# Reading a binding site on a HIT domain-containing protein

A glutamate sits in a loop near the start of this HIT domain-containing protein, with a leucine right beside it. The pair presents a binder with a negative charge and a greasy side chain in one small patch. Our starting minibinder, 88 residues long, meets them with its third and fourth helices.

Target sequence: MPRSCPFCELNWDQLRIVHSVPGDRDNYAIIHPLNPVTEGHLLVIPAHHWKSAGDNPWVAGEAMTVAANYIEDREMEANIITSIGEAATQSVFHLHIHIVPRREGDGLHLPWTNQPRGDHHSV

Starting binder sequence: MDKEKGRELIARLEATADSLEDFRKFVADLDANKDAYAALLGLDEEDKKDFLRLVAFLKEKSKENLSPQFLRGYVEQGLDMLRYIFGV

Predicted starting complex, target first:
Amino acid sequence: MPRSCPFCELNWDQLRIVHSVPGDRDNYAIIHPLNPVTEGHLLVIPAHHWKSAGDNPWVAGEAMTVAANYIEDREMEANIITSIGEAATQSVFHLHIHIVPRREGDGLHLPWTNQPRGDHHSV
Amino acid sequence: MDKEKGRELIARLEATADSLEDFRKFVADLDANKDAYAALLGLDEEDKKDFLRLVAFLKEKSKENLSPQFLRGYVEQGLDMLRYIFGV
Repeated sequence: MPRSCPFCELNWDQLRIVHSVPGDRDNYAIIHPLNPVTEGHLLVIPAHHWKSAGDNPWVAGEAMTVAANYIEDREMEANIITSIGEAATQSVFHLHIHIVPRREGDGLHLPWTNQPRGDHHSV
Repeated sequence: MDKEKGRELIARLEATADSLEDFRKFVADLDANKDAYAALLGLDEEDKKDFLRLVAFLKEKSKENLSPQFLRGYVEQGLDMLRYIFGV
């Protein structure tokens, strides 16, 4: 295990923070991820240890608002993505919302874009 | 390091989760005596660094007028760090 949760506010001094945004249910930071998937990839994280969006949907809603405002203020096109659970590839169990900037021809895939279906008829 | 004294410190912090006054008293004691606590707990240099970071964090938060939700959240973060330091 890591020594402590990397996204809890206690450890924010070890993160590359763009800035902090206060909220009603929690406080939020916008940070640079360690391994961005594209230029401008950011995370929005709450200060307290909520395991996922399902753990506190109200905090998740405020975090979504932070992400949406960031994107809109910069006139960006982006996906806003959060995962709940290991099957959805969540590996840090502290709520985080990805801001993934999109560009024509960027090669990034979504579940509905040109993916082979795993669907076959059981015989 | 002294895991039994670590568990005692953890229990003391946990007991403050429902009282901002108790939390502030605990943190004031911890901050005023942080070097003595680190020595008594037998912390090596890396664990002492983490412990002092925790003390500074809790001291900063104890100055705020925390709602019950925020108080519990910061106590939980403190507990998580102490449990990690002591391996319990």

All structures here are modeled, and their effects on binding are estimates that no experiment has tested. Each variant is made from the working design, meaning the best one so far. Mutations are always in the binder, and target residues are labeled as such.

## Arg53 and the edges of the site

The first variant has lysine in place of Glu46, histidine in place of both Arg53 and Tyr74, and tryptophan in place of Tyr84. Computed binding goes down sharply, and the starting design stays.

In that design, Arg53 on helix 3 hydrogen bonds to target Asn11 and the backbone of target Leu10, and forms a salt bridge with target Asp13. On helix 4, Tyr74 hydrogen bonds to target Glu9, the loop's glutamate, while Tyr84 rests against target Arg3. Glu46 has no steady partner. The variant has no reliable pose, so its contacts are unknown, but histidine is shorter than either residue it replaces and may fail to reach their partners.

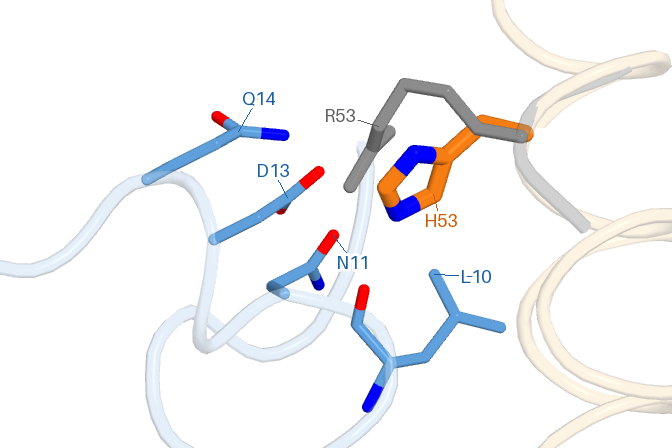
Histidine in place of Arg53, overlaid on the earlier pose, with the old side chain gray, the new one orange, and target Leu10, Asn11, Asp13 and Gln14 blue. In every panel, a dashed line is a polar contact in that particular model; the text counts only contacts that most of the models share.

Next come asparagine in place of Asp50, methionine in place of Gln69 and histidine in place of Phe70. The combination is computed to be favorable and becomes the working design.

Asn50 gives up a salt bridge to target Arg3. At the start of helix 4, Met69 trades a hydrogen bond to the backbone of target Arg25 for packing against target Arg25 and His48. His70 still lies against target Asp26, but its ring nitrogens allow a hydrogen bond to target His48 that phenylalanine cannot make. Binder Gln77 also gains a hydrogen bond to that histidine. A better fit here may outweigh the lost salt bridge, though no single mutation can take the credit.

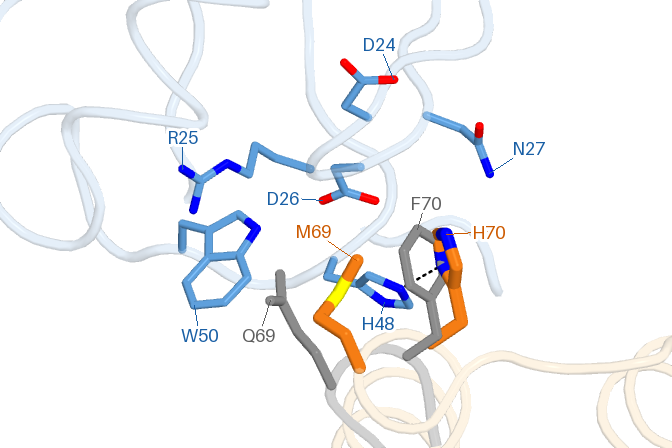
Histidine in place of Phe70 and methionine in place of Gln69, near target Arg25, Asp26, His48 and Trp50.

Leucine in place of each of Glu46, Arg53 and Met69, together with arginine in place of Tyr84, is predicted to be very harmful.

No dependable complex emerges. Leucine cannot reproduce the polar bonds of Arg53, and its branched shape may fit target Arg25 and His48 less well than flexible methionine does. Arg84 would also bring positive charge to the spot where tyrosine touches target Arg3, inviting repulsion.

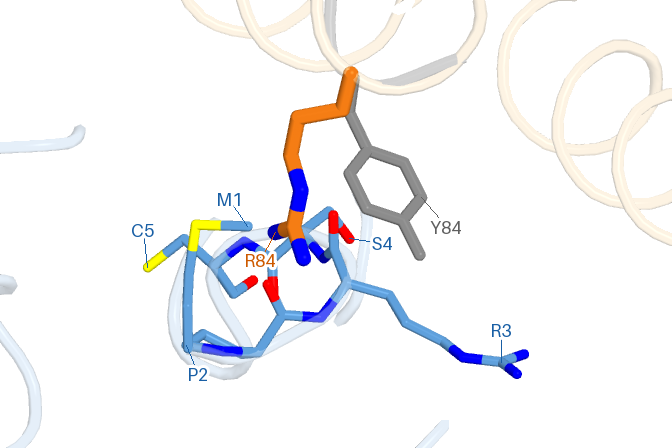
Arginine in place of Tyr84, overlaid on the earlier pose beside target Pro2, Arg3 and Ser4.

With proline in place of Ser67 and valine in place of Tyr84, computed binding goes up. Both mutations are carried forward.

Val84 packs against target Arg3 as tyrosine does, so this edge does not seem to need an aromatic ring. Position 67 lies in the loop before helix 4 and has no lasting target contact in either form. Proline may stiffen that loop, but the contacts alone do not explain the gain.

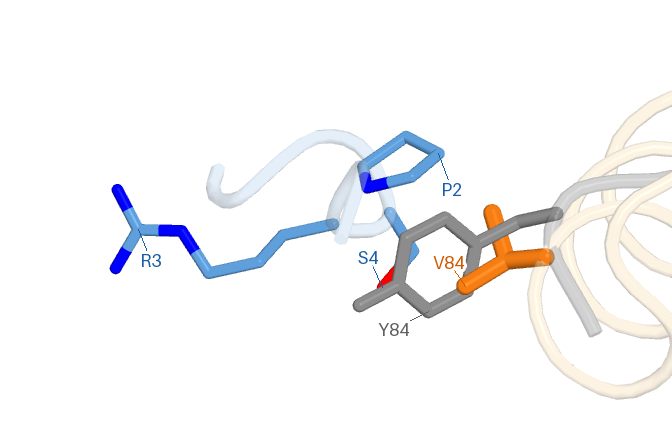
Valine in place of Tyr84, with target Pro2, Arg3 and Ser4.

## Around target Glu9 and Leu10

The next variant combines histidine in place of Phe57, tryptophan in place of Met69, and asparagine in place of both Gly73 and Gln77. It is computed to be strongly unfavorable, with no convincing bound position.

In the working design, Gln77 leans on target Cys8 and hydrogen bonds to the backbone of target Glu9, Leu10 and Ala47. Asparagine has the same amide on a shorter stalk and may fall short. Phe57 covers target Glu9 and Leu10, where histidine would offer a smaller, more polar ring. Added bulk could also crowd the places where Gly73 grazes target His48 and Met69 now meets target Arg25 and Trp50.

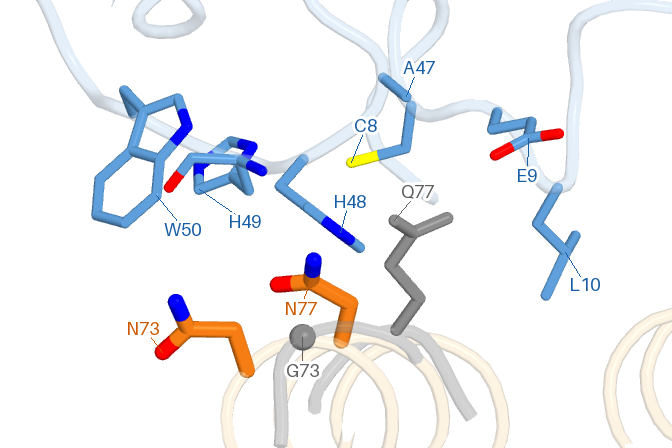
Asparagine in place of both Gln77 and Gly73, overlaid on the earlier pose near target Glu9, Leu10, Ala47 and His48.

Putting arginine in place of both Phe57 and Lys61 sends computed binding far down.

Lys61 forms a salt bridge with target Glu9, so more positive charge on this stretch of helix 3 might look attractive. Yet the variant cannot be placed reliably on the target. A plausible reason is that charge cannot replace the nonpolar surface that Phe57 lays over target Glu9 and Leu10, although a changed salt bridge geometry could contribute.

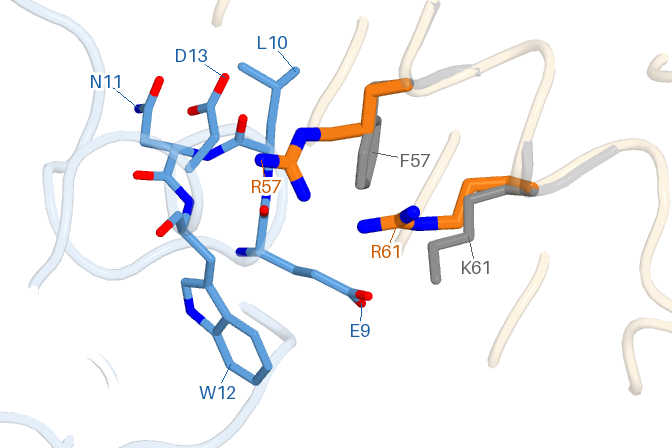
Arginine in place of both Lys61 and Phe57, overlaid on the earlier pose along the target stretch from Glu9 to Asp13.

Another variant carries lysine in place of Arg53, methionine in place of Phe57, leucine in place of Lys61 and proline in place of Gly73. This set is predicted to be severely harmful, and its pose is uncertain.

Lysine keeps the charge of Arg53 but lacks the broad guanidinium group that can bond with several partners at once. Methionine keeps the greasiness of Phe57 without its flat ring. Leu61 cannot pair with the charge of target Glu9, and proline may distort helix 4. Any of these could account for the loss.

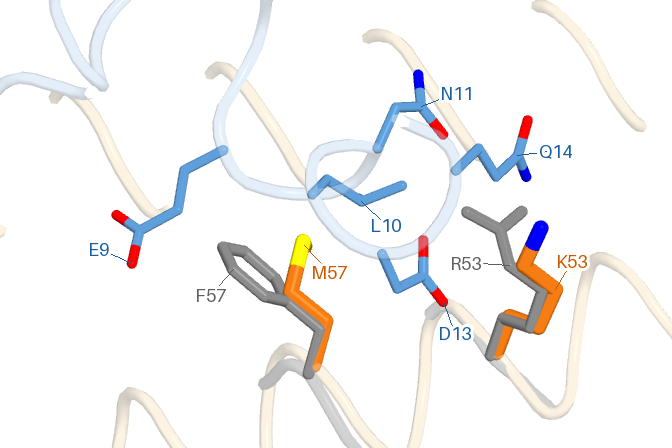
Lysine in place of Arg53 and methionine in place of Phe57, overlaid on the earlier pose with target Glu9, Leu10, Asn11 and Asp13.

Alanine in place of Lys61, tyrosine in place of Met69 and leucine in place of Gln77 are together computed to be highly unfavorable.

The binder finds no clear seat. Leucine is close to glutamine in size, but its side chain cannot hydrogen bond and may leave the target's backbone groups buried without partners. Alanine removes the salt bridge to target Glu9, and the effect of a tyrosine near target Trp50 cannot be separated from these changes.

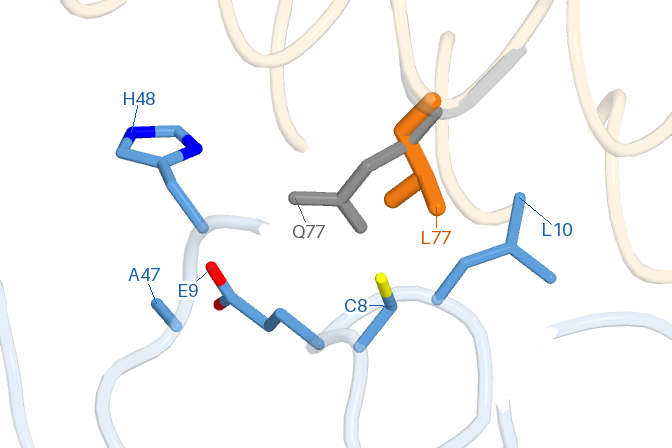
Leucine in place of Gln77, overlaid on the earlier pose among target Cys8, Glu9, Leu10 and Ala47.

## The two ends of helix 4

With serine in place of His70 and lysine in place of Val84, computed binding drops steeply.

Little Ser70 only brushes target His48, losing both the hydrogen bond to it and the packing against target Asp26. Gln77 loses its bond to target His48 too. Lys84 spreads across target Pro2, Arg3 and Ser4, but that wider contact puts a positive side chain beside a positive arginine, which may cost more than it gains.

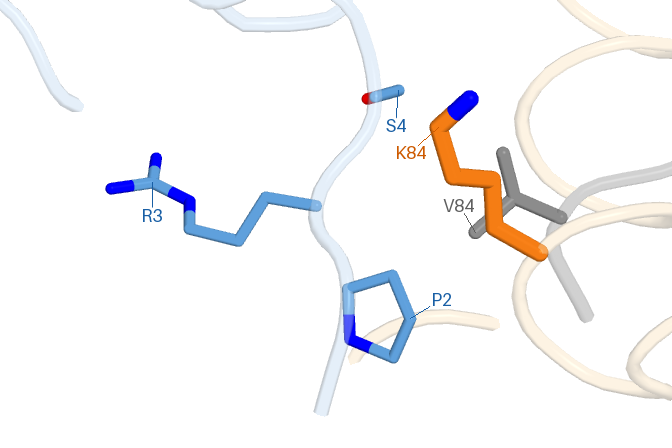
Lysine in place of Val84, beside target Pro2, Arg3 and Ser4.

A related variant has glycine in place of Asp18, phenylalanine in place of His70 and, again, lysine in place of Val84. It is predicted to be harmful, though less so than the previous one.

Phe70 packs against target Asp26 and His48, but neither it nor Gln77 hydrogen bonds to that histidine. Lys84 touches target Arg3 and Ser4 and bonds to the arginine's backbone. Position 18, in a loop, has no steady contact before or after. Comparing these two variants suggests that a ring serves position 70 better than a small side chain does, although the glycine keeps the comparison from being clean.

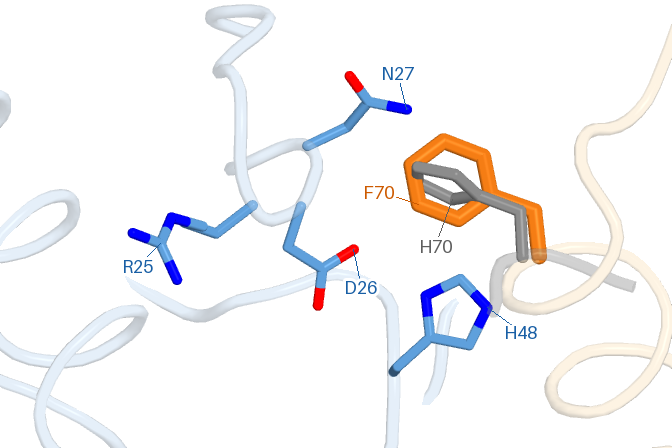
Phenylalanine in place of His70, with target Arg25, Asp26, Asn27 and His48.

## Behind the binding face

Now take phenylalanine in place of both Leu9 and Leu58, alanine in place of Lys25 and glutamate in place of Asp35. The set is predicted to be helpful, and all four mutations join the working design.

These positions lie on helices 1, 2 and 3, and none holds a target contact before or after. Elsewhere, His70 gains packing against target His48, while Gln77 gains packing against target Leu10 and loses its hydrogen bond to target His48. That bond therefore looks dispensable. The mutations may adjust how the helices sit together, but the contacts do not reveal which one matters.

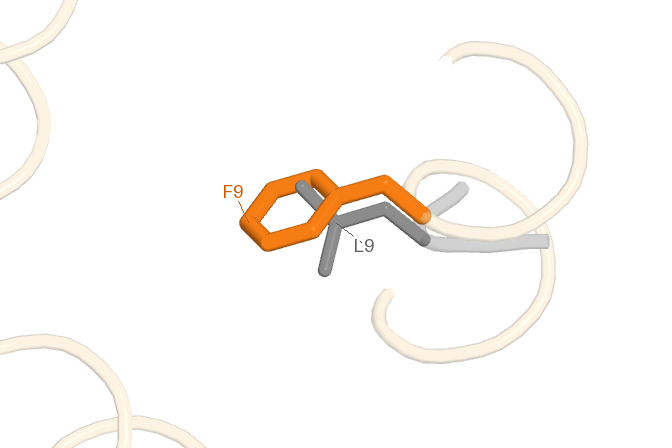
Phenylalanine in place of binder Leu9, with no target residue near enough to draw.

## Helices 3 and 4 along the target loop

Threonine in place of Arg53, valine in place of both Leu54 and Asp80, and arginine in place of Phe57 take computed binding a long way down.

In the working design, Leu54 and Phe57 both press against target Leu10. Asp80 hydrogen bonds to the backbone of target Cys5, and Arg53 touches target Gln14 alongside its polar bonds. The variant yields no trustworthy pose, probably because it disturbs both the nonpolar cover over the target's leucine and the polar contacts around it.

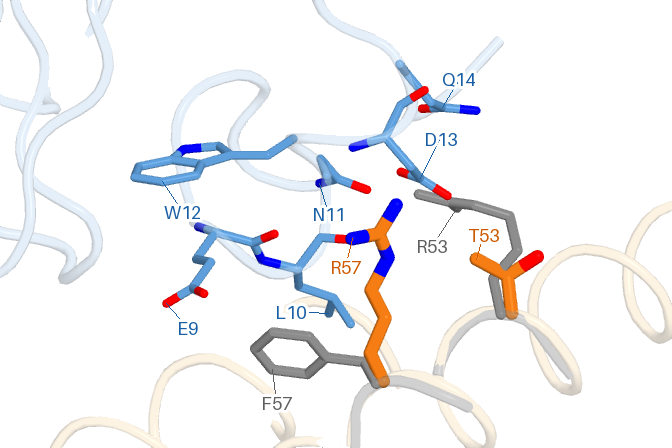
Threonine in place of Arg53 and arginine in place of Phe57, overlaid on the earlier pose along the target stretch from Glu9 to Gln14.

A variant with valine in place of Phe57, serine in place of Tyr74 and lysine in place of Gln77 is computed to be very unfavorable.

Its placement is unresolved. Both original rings pack against target Glu9, with Tyr74 also reaching target His48, so smaller side chains would probably leave gaps. Lysine can donate hydrogen bonds but cannot accept them, making it a doubtful substitute for an amide facing the target's backbone.

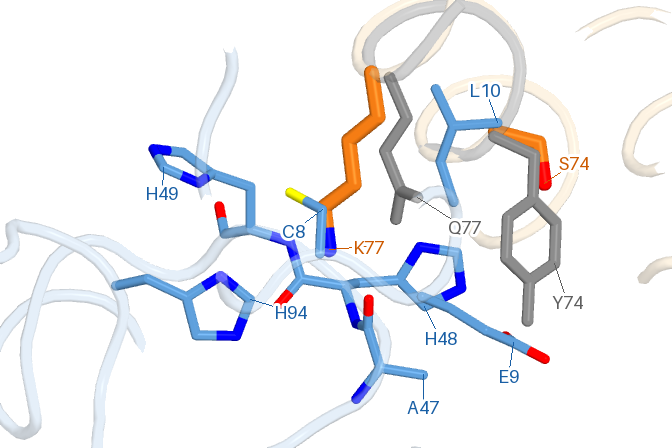
Lysine in place of Gln77 and serine in place of Tyr74, overlaid on the earlier pose near target Glu9, Leu10, Ala47 and His48.

Next is phenylalanine in place of Tyr74, paired with aspartate in place of Gln77. Computed binding goes down heavily, and the modeled pose is unreliable.

Phenylalanine keeps the ring but lacks the hydroxyl that bonds to target Glu9. Aspartate is shorter than glutamine, lacks its hydrogen bond donor and would put negative charge near that same glutamate. Because the mutations come together, the value of the hydroxyl alone remains unknown.

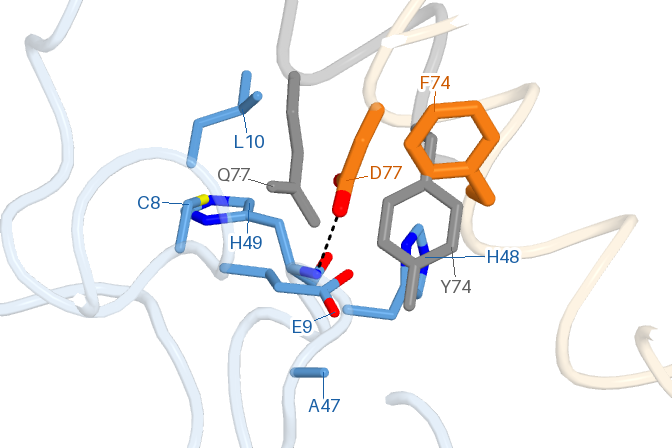
Aspartate in place of Gln77 and phenylalanine in place of Tyr74, with target Cys8, Glu9, Leu10, Ala47 and His48.

Glutamine in place of Tyr74, arginine in place of Gln77 and tyrosine in place of Val84 are jointly predicted to do great harm.

No well-defined complex results. Tyr84 sits against target Arg3 in earlier working designs, so suspicion falls mainly on the other mutations. Gln74 has no ring to lay against target Glu9 and His48, and arginine may be too long for the backbone niche that Gln77 occupies.

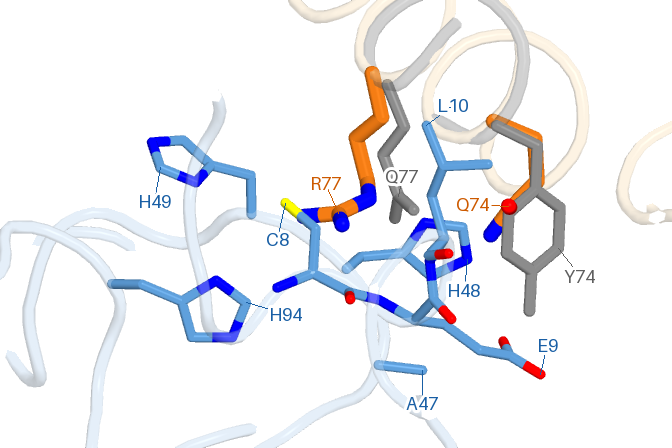
Arginine in place of Gln77 and glutamine in place of Tyr74, overlaid on the earlier pose beside target Glu9, Leu10, Ala47 and His48.

Methionine in place of Glu46, along with leucine in place of Phe57, is computed to be strongly unfavorable.

Glu46 only skims target Met1, whereas Phe57 lies on target Glu9 and Leu10. The variant has no credible pose to inspect, but the missing ring is the likelier cause. If so, position 57 needs the size or flatness of phenylalanine as well as its nonpolar character. Still, every variant that mutates Glu46 also fares badly, so a role for that residue cannot be excluded.

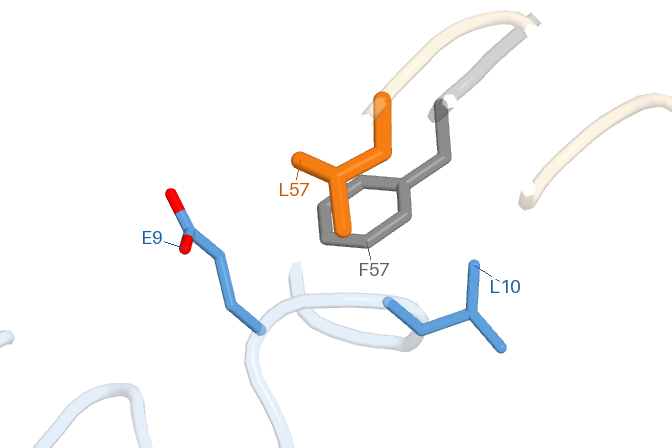
Leucine in place of Phe57, next to target Glu9 and Leu10.

## The whole interface

The best design overall carries Asn50, Met69 and His70, then Pro67 and Val84, then Phe9, Ala25, Glu35 and Phe58. Its computed binding is far better than that of the starting design, and its interface is predicted with confidence.

Final binder sequence: MDKEKGREFIARLEATADSLEDFRAFVADLDANKEAYAALLGLDEEDKKNFLRLVAFFKEKSKENLPPMHLRGYVEQGLDMLRVIFGV

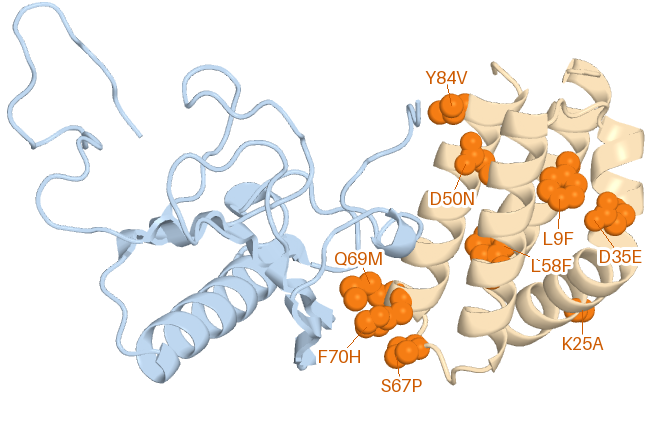
The final complex, with the target pale blue, the binder pale orange and the side chains that differ from the start as orange spheres.

The predictions favor a binder that surrounds target Glu9 and Leu10. The glutamate takes a positive charge from Lys61 and a hydroxyl from Tyr74, while the leucine takes nonpolar packing from Leu54, Phe57 and Met81. Gln77 offers a neutral amide long enough to reach the target's backbone, Asp80 bonds to the backbone of target Cys5, and Arg53 links target Leu10, Asn11 and Asp13.

At the edges, the favored designs have a flexible methionine at 69 against target Trp50, a hydrogen-bonding ring at 70 against target His48, and a compact, uncharged side chain at 84 against target Arg3.

The predictions argue against positive charge at 84, giving up the aromatic rings at 57 and 74, or changing the length and chemistry of Arg53, Lys61 and Gln77, although none of these changes is tested alone. The computed gains come from keeping that central group intact while adjusting the edges and the helices behind it.